# Designing a minibinder against the strands of an iron-sulfur subunit

Exposed beta strands pose a mixed chemical problem: their backbones need hydrogen-bond partners, their hydrophobic side chains need cover, and nearby charges need water or a suitable neighbour. Here the strands belong to the ubiquinol-cytochrome c reductase iron-sulfur subunit of Azospira restricta, at a site rich in arginines. All structures and outcomes below come from computation, not from experiment.

Target sequence: MASRQARTIAWQGRPVWILRRSDAELAALAADDGRVADPASLQSVQAPYARNPYRSLRPELFVAIGLCTHQGCVPARSGGHLLCSCHTAKYDLAGRVFSGGPAPRNLTIPAYRLADESRLVIGEDA

Starting binder, 70 residues: QSFRIILELNPDAENDDELSLRVIYEFDGRRFSIRGGQTPEEAAALNRAMEARDAREFRRILRRIARRNQ

Modelled complex:
Amino acid sequence: MASRQARTIAWQGRPVWILRRSDAELAALAADDGRVADPASLQSVQAPYARNPYRSLRPELFVAIGLCTHQGCVPARSGGHLLCSCHTAKYDLAGRVFSGGPAPRNLTIPAYRLADESRLVIGEDA
Amino acid sequence: QSFRIILELNPDAENDDELSLRVIYEFDGRRFSIRGGQTPEEAAALNRAMEARDAREFRRILRRIARRNQ
């Protein structure tokens, strides 16, 4: 279910999610470090500038490809996390996959840049 | 071929819990603009039209989204 703090848009054959994260949601990411399979995103796909604890250029603004890395189903928000119900893969709000499920990598972060304080460009590097 | 999506984020202090969004596509040598997000079904249909290079269908879907948002 879409929320007012999340949007889906079409891009190059894939859905792109844009999610505004609260300070509480950002603070909770560190607590998940011990529960996710690739906490530093070393085995995952993202632009180099998104390899950080928030996996984003701005902590409050999360941009990701909205496809589960297992088989490409579309995850949904559930219980403060992201859940792919096709084969039960769970991700935190930085798209980091929880251990023990079938998805091999964190959600993909596309190339994007901030054109200014209110504009993002998807598909171009910073 | 590179696609560009320019997203305008306009957080309003009176609507601070809402992500306000305008999406601008540059596709087939033209710019298209819609406000708000897309349903998953709409996004999938737009993606199929982009992959097929079907500019007529892409415009048709965008016009439908624009009417829904009126």

The binder's first strand pairs with the target between Ser118 and Ile122, while its second strand, loops and first helix meet target Arg7 through Arg14. Each variant is made from, and compared with, the best design so far, called the baseline. Changes are always in the binder, and the residues they contact are the target's.

## The helix and the surface around target Ala10

The first change is Ala43 to Phe, at a helix position resting against target Ala10. The variant underperforms the baseline in silico by a wide margin. No reliable binding pose emerges, probably because a phenyl ring cannot fit where a methyl group sits so close to the target.

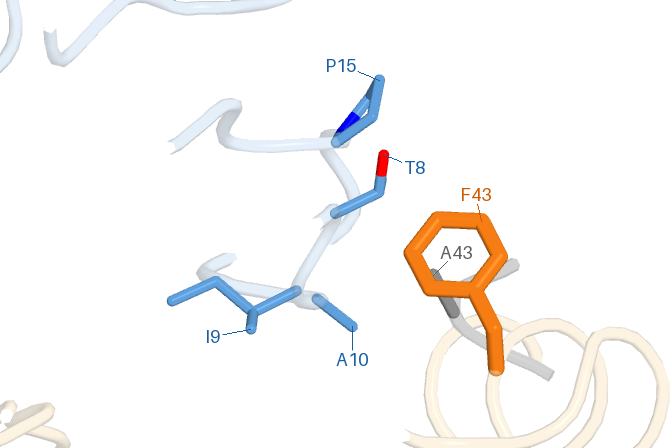
Ala43 to Phe beside target Ile9, Ala10 and Pro15, with the old side chain gray, the new one orange and the target's residues blue. Each close-up shows one of several predicted models, with close polar atoms joined by dashes; the text counts only contacts that most of the models share.

Next come Tyr25 to Phe, Gly37 to Asp and Pro40 to Gln together. Tyr25 touches target Ala10 and hydrogen-bonds to its backbone, Gly37 grazes Arg7 and Thr8, and Pro40 has no lasting contact. In silico, the combination underperforms severely. The binder cannot be placed with confidence; the missing hydroxyl or crowding at position 37 could be responsible, but this variant cannot separate them.

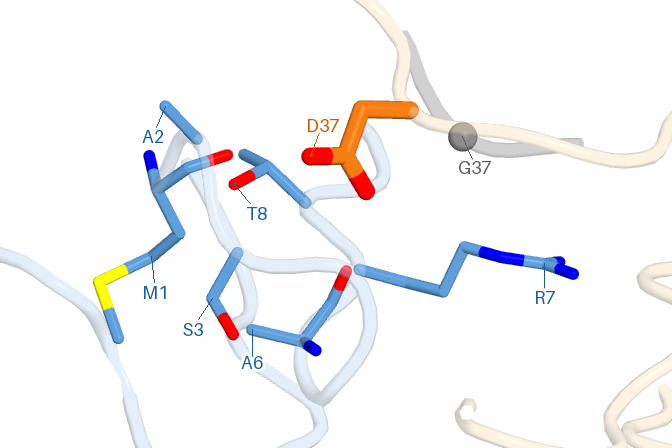
Gly37 to Asp near target Ala6, Arg7 and Thr8.

Gln38 to Met alters a loop residue that pairs backbones with target Thr8, lies against Ile9 and hydrogen-bonds to the Ala10 backbone. This variant underperforms in silico, and its pose is uncertain. Methionine has similar reach but lacks the amide, suggesting that the bond to Ala10 matters.

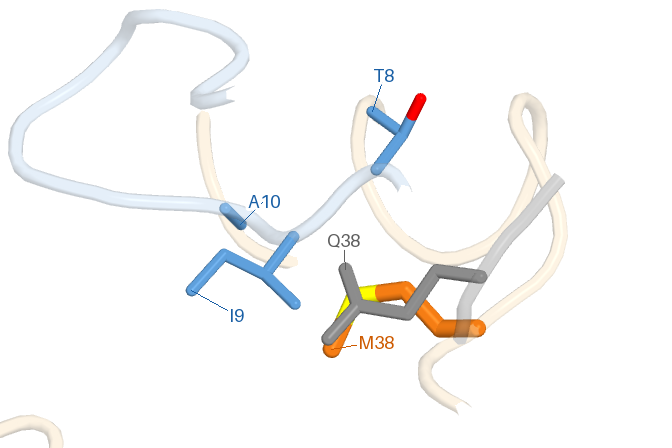
Gln38 to Met alongside target Thr8, Ile9 and Ala10.

## The amino terminus and outlying positions

Phe3 to Tyr adds a hydroxyl to a ring that leans on target Gln12. The variant is about level with the baseline in silico. Tyr3 holds no steady contact, and binder Tyr25 stops packing against target Ala10, so neither packing contact appears essential.

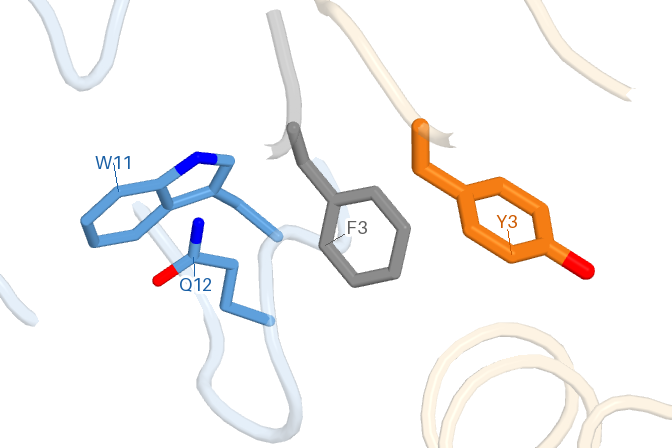
Phe3 to Tyr near target Trp11 and Gln12.

Phe3 to Tyr returns with Pro11 to Ala and Pro40 to Gln, replacing prolines that have no stable target contact. Together they outperform the baseline in silico, and all three are carried forward. Gln40 now reaches target Val74, while Tyr3 and Ala11 make no steady contact; packing of binder Ile5 on target Ile9, and of Tyr25 on Ala10, drops out. Since Tyr3 alone is neutral, the gain plausibly involves a proline replacement, though neither is isolated.

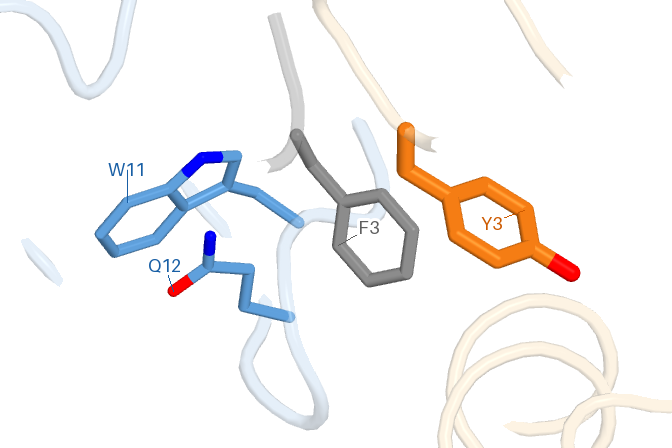
Phe3 to Tyr, one of the combined changes, beside target Trp11 and Gln12.

## The two strands and their acidic loop

Asp17 to Arg reverses the charge of a loop residue whose backbone hydrogen-bonds to target Gln5. It heavily underperforms in silico, leaving no dependable pose. Repulsion from nearby target arginines, such as Arg4, is a reasonable explanation.

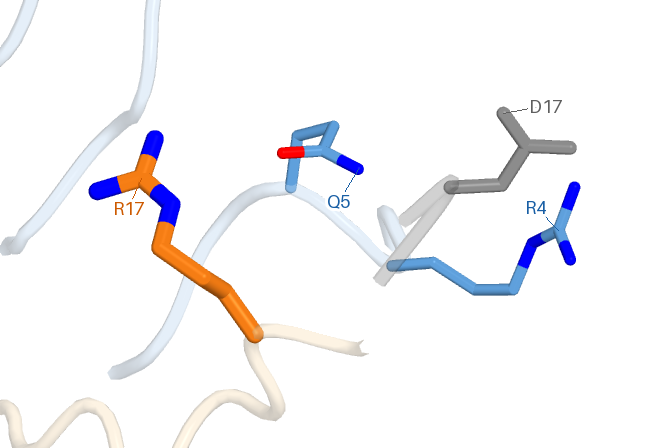
Asp17 to Arg, overlaid on the baseline pose near target Arg4 and Gln5.

Asp17 to Gln puts a neutral amide at the same contact with target Gln5. This too underperforms greatly in silico, with no convincing placement. Added positive charge therefore cannot explain both results; the loop may need aspartate's negative charge, its short shape, or both.

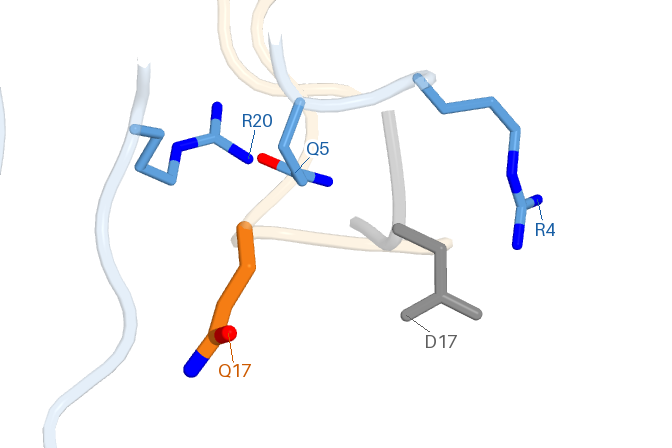
Asp17 to Gln, overlaid on the baseline pose near target Arg4, Gln5 and Arg20.

Leu9 to Arg changes a first-strand residue that covers target Leu61 and Leu120 and pairs backbones with Ser118. In silico the variant underperforms by a long way. Its binding mode is unresolved, likely because a charged group suits this hydrophobic patch poorly, especially with target Arg20 nearby.

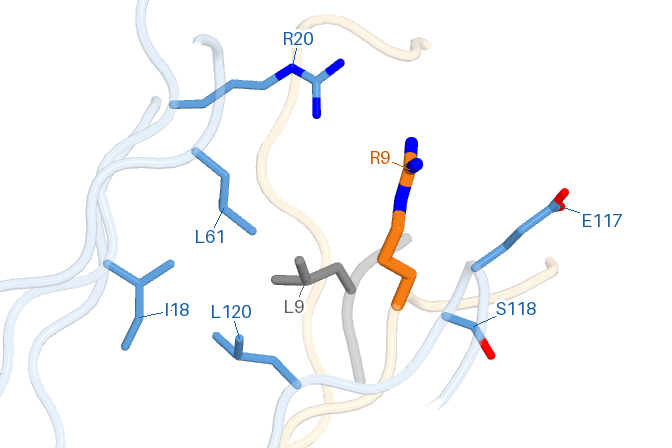
Leu9 to Arg among target Arg20, Leu61, Ser118 and Leu120.

On the second strand, Leu21 to Ile reshapes a side chain lying against target Arg7. The variant outperforms in silico and becomes the baseline. Ile21 keeps that contact, and binder Arg4 gains packing against target Val121. Beta-branched residues favor strands, so better local geometry may be the cause.

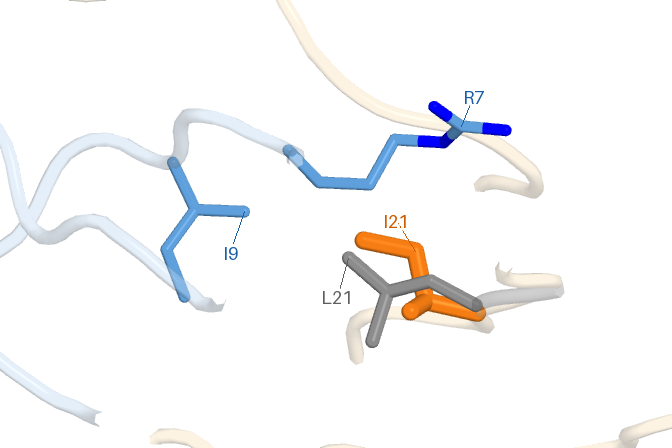
Leu21 to Ile beside target Arg7 and Ile9.

## Along the target's amino-terminal hairpin

Gly37 to Asp now appears alone, at the loop position that just brushes target Arg7 and Thr8. It underperforms sharply in silico. Yet Asp37 packs against Arg7 and hydrogen-bonds to the Thr8 backbone, and binder Leu19 reaches target Ala6. Binder Asn47 trades packing on target Arg14 for a bond to the Gln12 backbone. These contacts do not explain the drop; perhaps the loop needs a conformation that glycine adopts more easily.

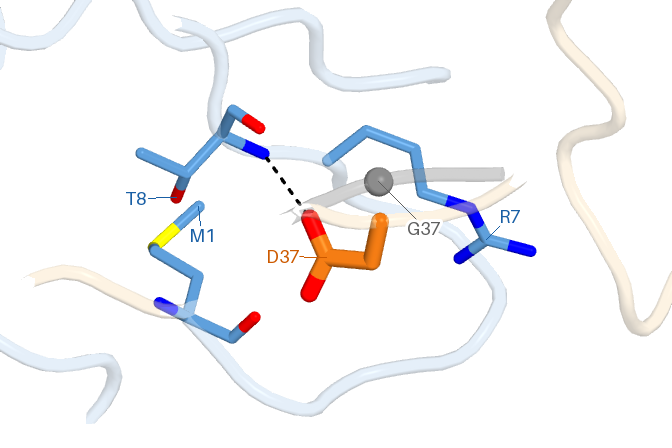
Gly37 to Asp next to target Arg7 and Thr8.

Tyr3 to Arg replaces a ring that only skims target Trp11 and Gln12. This change outperforms the baseline in silico and is kept. The Arg3 backbone hydrogen-bonds to both residues, binder Tyr25 regains its packing on target Ala10, and binder Ile6 replaces Glu8 in packing against target Arg119. Because the new bonds use backbone atoms, arginine may help by repositioning the terminus.

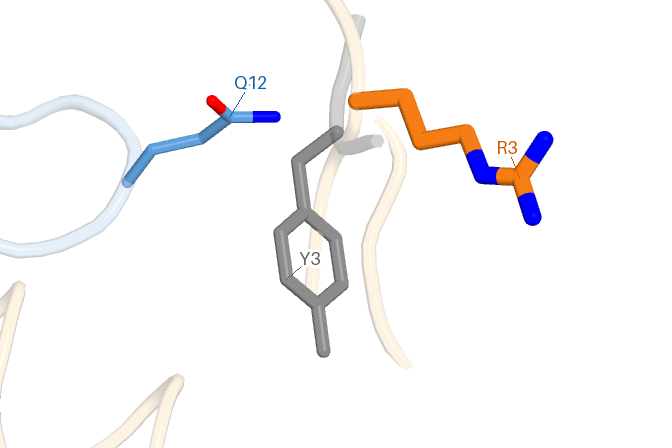
Tyr3 to Arg beside target Gln12.

Another variant combines Leu9 to Gly, Asp17 to Thr and Asn47 to Thr. In the baseline, Leu9 touches target Leu61 and pairs with Ser118, while the Asp17 backbone bonds to target Arg4 and Gln5. Asn47 lies against target Ala10, Gly13 and Arg14 and hydrogen-bonds to the backbones of Trp11, Gly13 and Arg14.

The trio strongly underperforms in silico. Gly9 keeps only the strand pairing, the Thr17 backbone switches to target Arg20, and Thr47 merely touches Gly13. Binder Leu7 gains packing on target Ile9 and Ile122, but the losses probably outweigh it, with no single change identifiable as the cause.

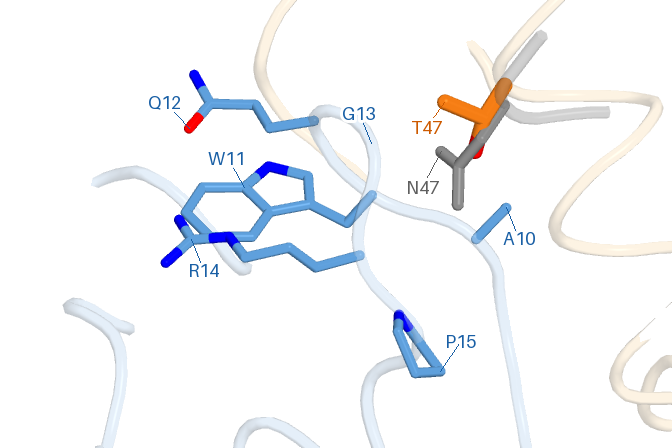
Asn47 to Thr beside target Ala10 through Pro15.

## The loop facing target Arg4, Arg7 and Arg20

Glu18 to Asp shortens a residue that rests on target Arg4 and bonds through its backbone to Arg20. In silico, it roughly matches the baseline and is not adopted. Asp18 retains both contacts and adds a salt bridge to target Arg4, which may be worth little where water competes for the charges.

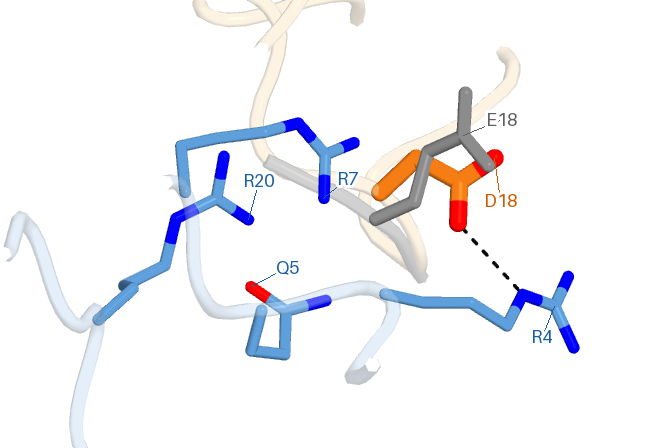
Glu18 to Asp among target Arg4, Arg7 and Arg20.

Glu18 to Lys reverses the charge at those same contacts with target Arg4 and Arg20. The result underperforms in silico. Lys18 loses both and sits near the positive target Arg7, while binder Glu8 loses its salt bridge to target Arg119. With aspartate tolerated, charge seems more important here than length.

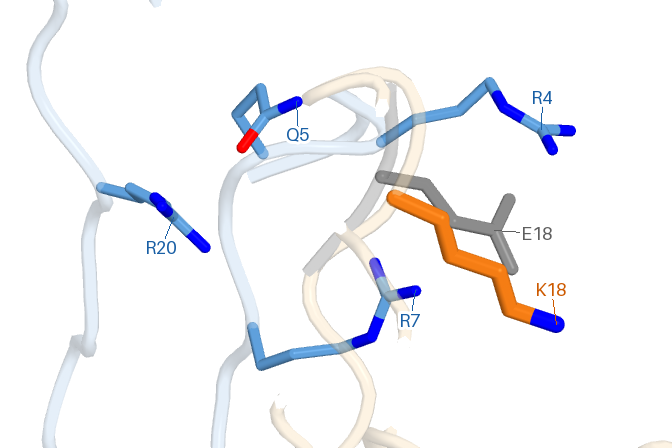
Glu18 to Lys among target Arg4, Arg7 and Arg20.

Leu19 to Gln makes a hydrophobic residue polar. The leucine nestles among target Gln5, Arg7, Ile18 and Arg20, and its backbone bonds to target Arg4 and Arg7. This variant underperforms the baseline in silico. Gln19 has only a glancing contact with Arg7, and binder Asp17 loses its bond to target Gln5. Leucine probably anchors the loop against Ile18 and the hydrocarbon portions of the arginines.

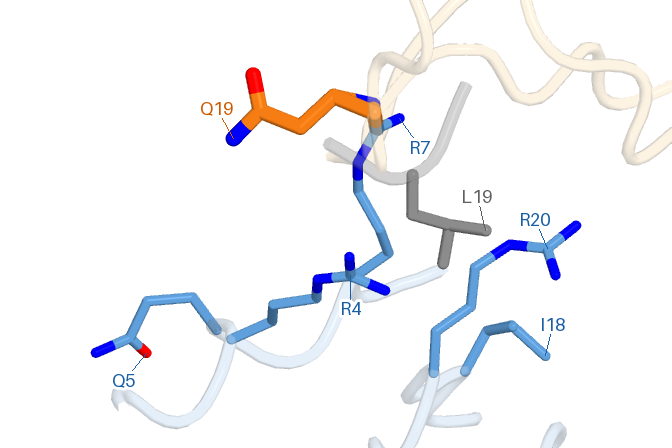
Leu19 to Gln near target Gln5, Arg7, Ile18 and Arg20.

## The target's turn and hydrophobic strand face

Asn47 to His puts a ring in place of the helix amide that bonds to the backbones of target Trp11, Gly13 and Arg14. In silico, it underperforms by a large margin. His47 touches Gln12 and Gly13 but bonds only to Gly13, and binder Tyr25 and Leu46 lose their packing on target Ala10. Asparagine appears to fit this turn in a way that neither histidine nor threonine reproduces.

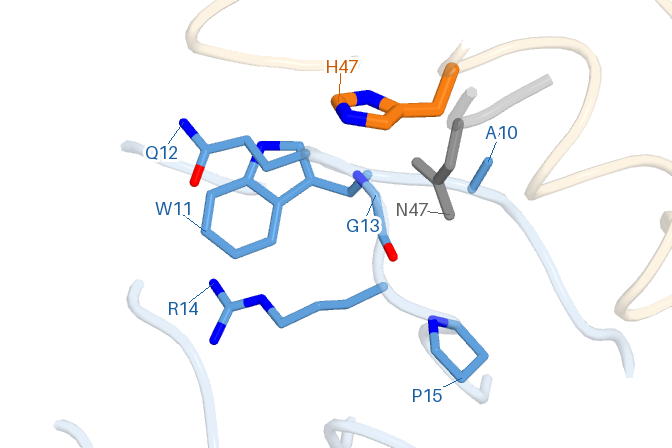
Asn47 to His beside target Trp11, Gln12, Gly13 and Arg14.

Val23 to Ile slightly enlarges a second-strand residue that sits on target Ile9. The variant underperforms in silico. Ile23 keeps that contact and some packing appears elsewhere, but binder Tyr25 loses its hold on target Ala10, and binder Arg3 its bond to Gln12. The extra bulk may push neighbours out of position.

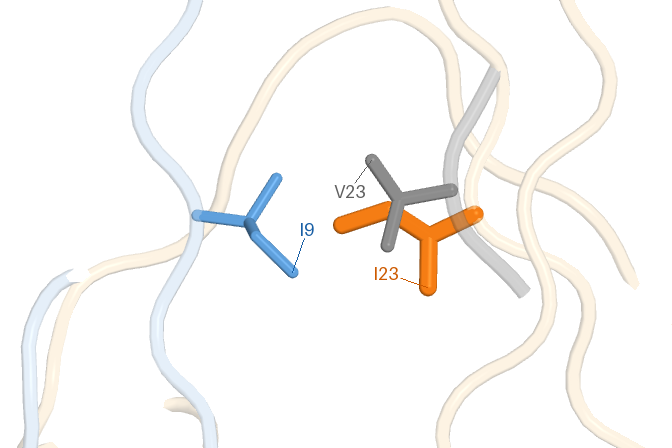
Val23 to Ile against target Ile9.

Val23 to Ile is then joined by Leu9 to Ile and Leu19 to Thr. The old residues meet, respectively, target Ile9, target Leu61 and Ser118, and the patch around target Arg7 and Ile18. This set underperforms drastically in silico, and the binder adopts a different pose. Binder Ile9 now touches target Ile9 and Ile18 and pairs with Leu120 instead of Ser118, suggesting a slipped strand register. Thr19 and Ile23 have no persistent contact, and the shift cannot be assigned to one change.

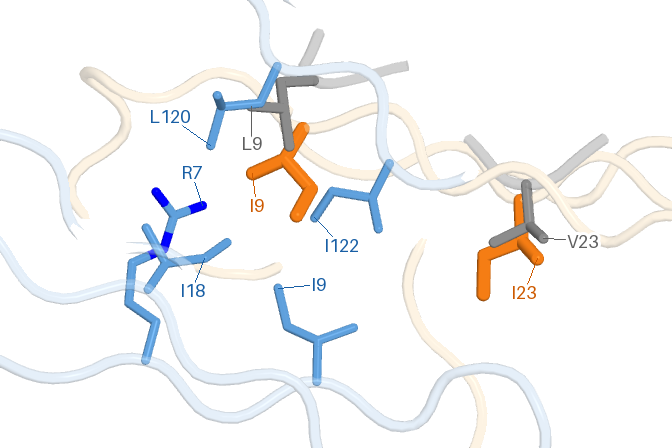
Leu9 to Ile and Val23 to Ile near target Ile9, Ile18 and Leu120, with the old binder overlaid on the new pose.

## The interface as a whole

The best design carries Phe3 to Arg (by way of Tyr), Pro11 to Ala, Leu21 to Ile and Pro40 to Gln. It far outperforms the starting design in silico, and its interface is predicted with confidence.

Final sequence: QSRRIILELNADAENDDELSIRVIYEFDGRRFSIRGGQTQEEAAALNRAMEARDAREFRRILRRIARRNQ

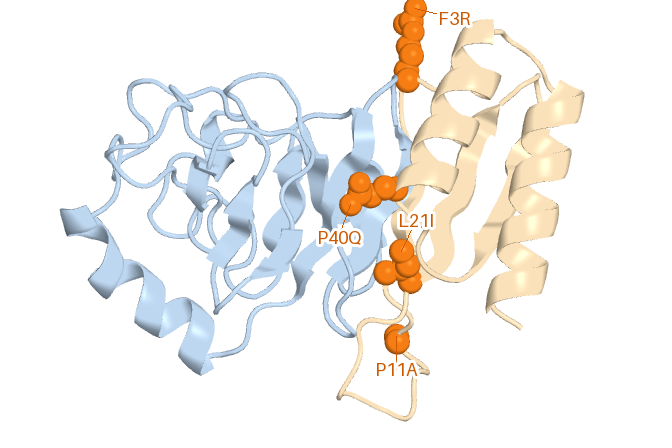
The final complex, with the target pale blue, the binder pale orange and side chains that differ from the start as orange spheres.

The predictions favor a binder whose Ile5, Leu7 and Leu9 pair with the target's strand and cover its hydrophobic face, flanked by salt bridges from binder Arg4 to target Glu124 and binder Glu8 to target Arg119. In the binder's loop they favor Asp17, an acid at position 18 and a hydrophobic Leu19. Ile21 and Val23 suit the second strand, and Arg3 suits the terminus. The amides of binder Gln38 and Asn47, along with Tyr25, satisfy the target's backbone from Ala10 to Arg14. Ala11 and Gln40 are supported only as part of a combination.

The predictions disfavor bulk at binder positions 23 and 43, aspartate in place of Gly37, positive charge at 9, 17 or 18, a polar residue at 19, and loss of the amides at 38 or 47. Extra contacts alone are a poor guide, since several variants gain some and still underperform in silico.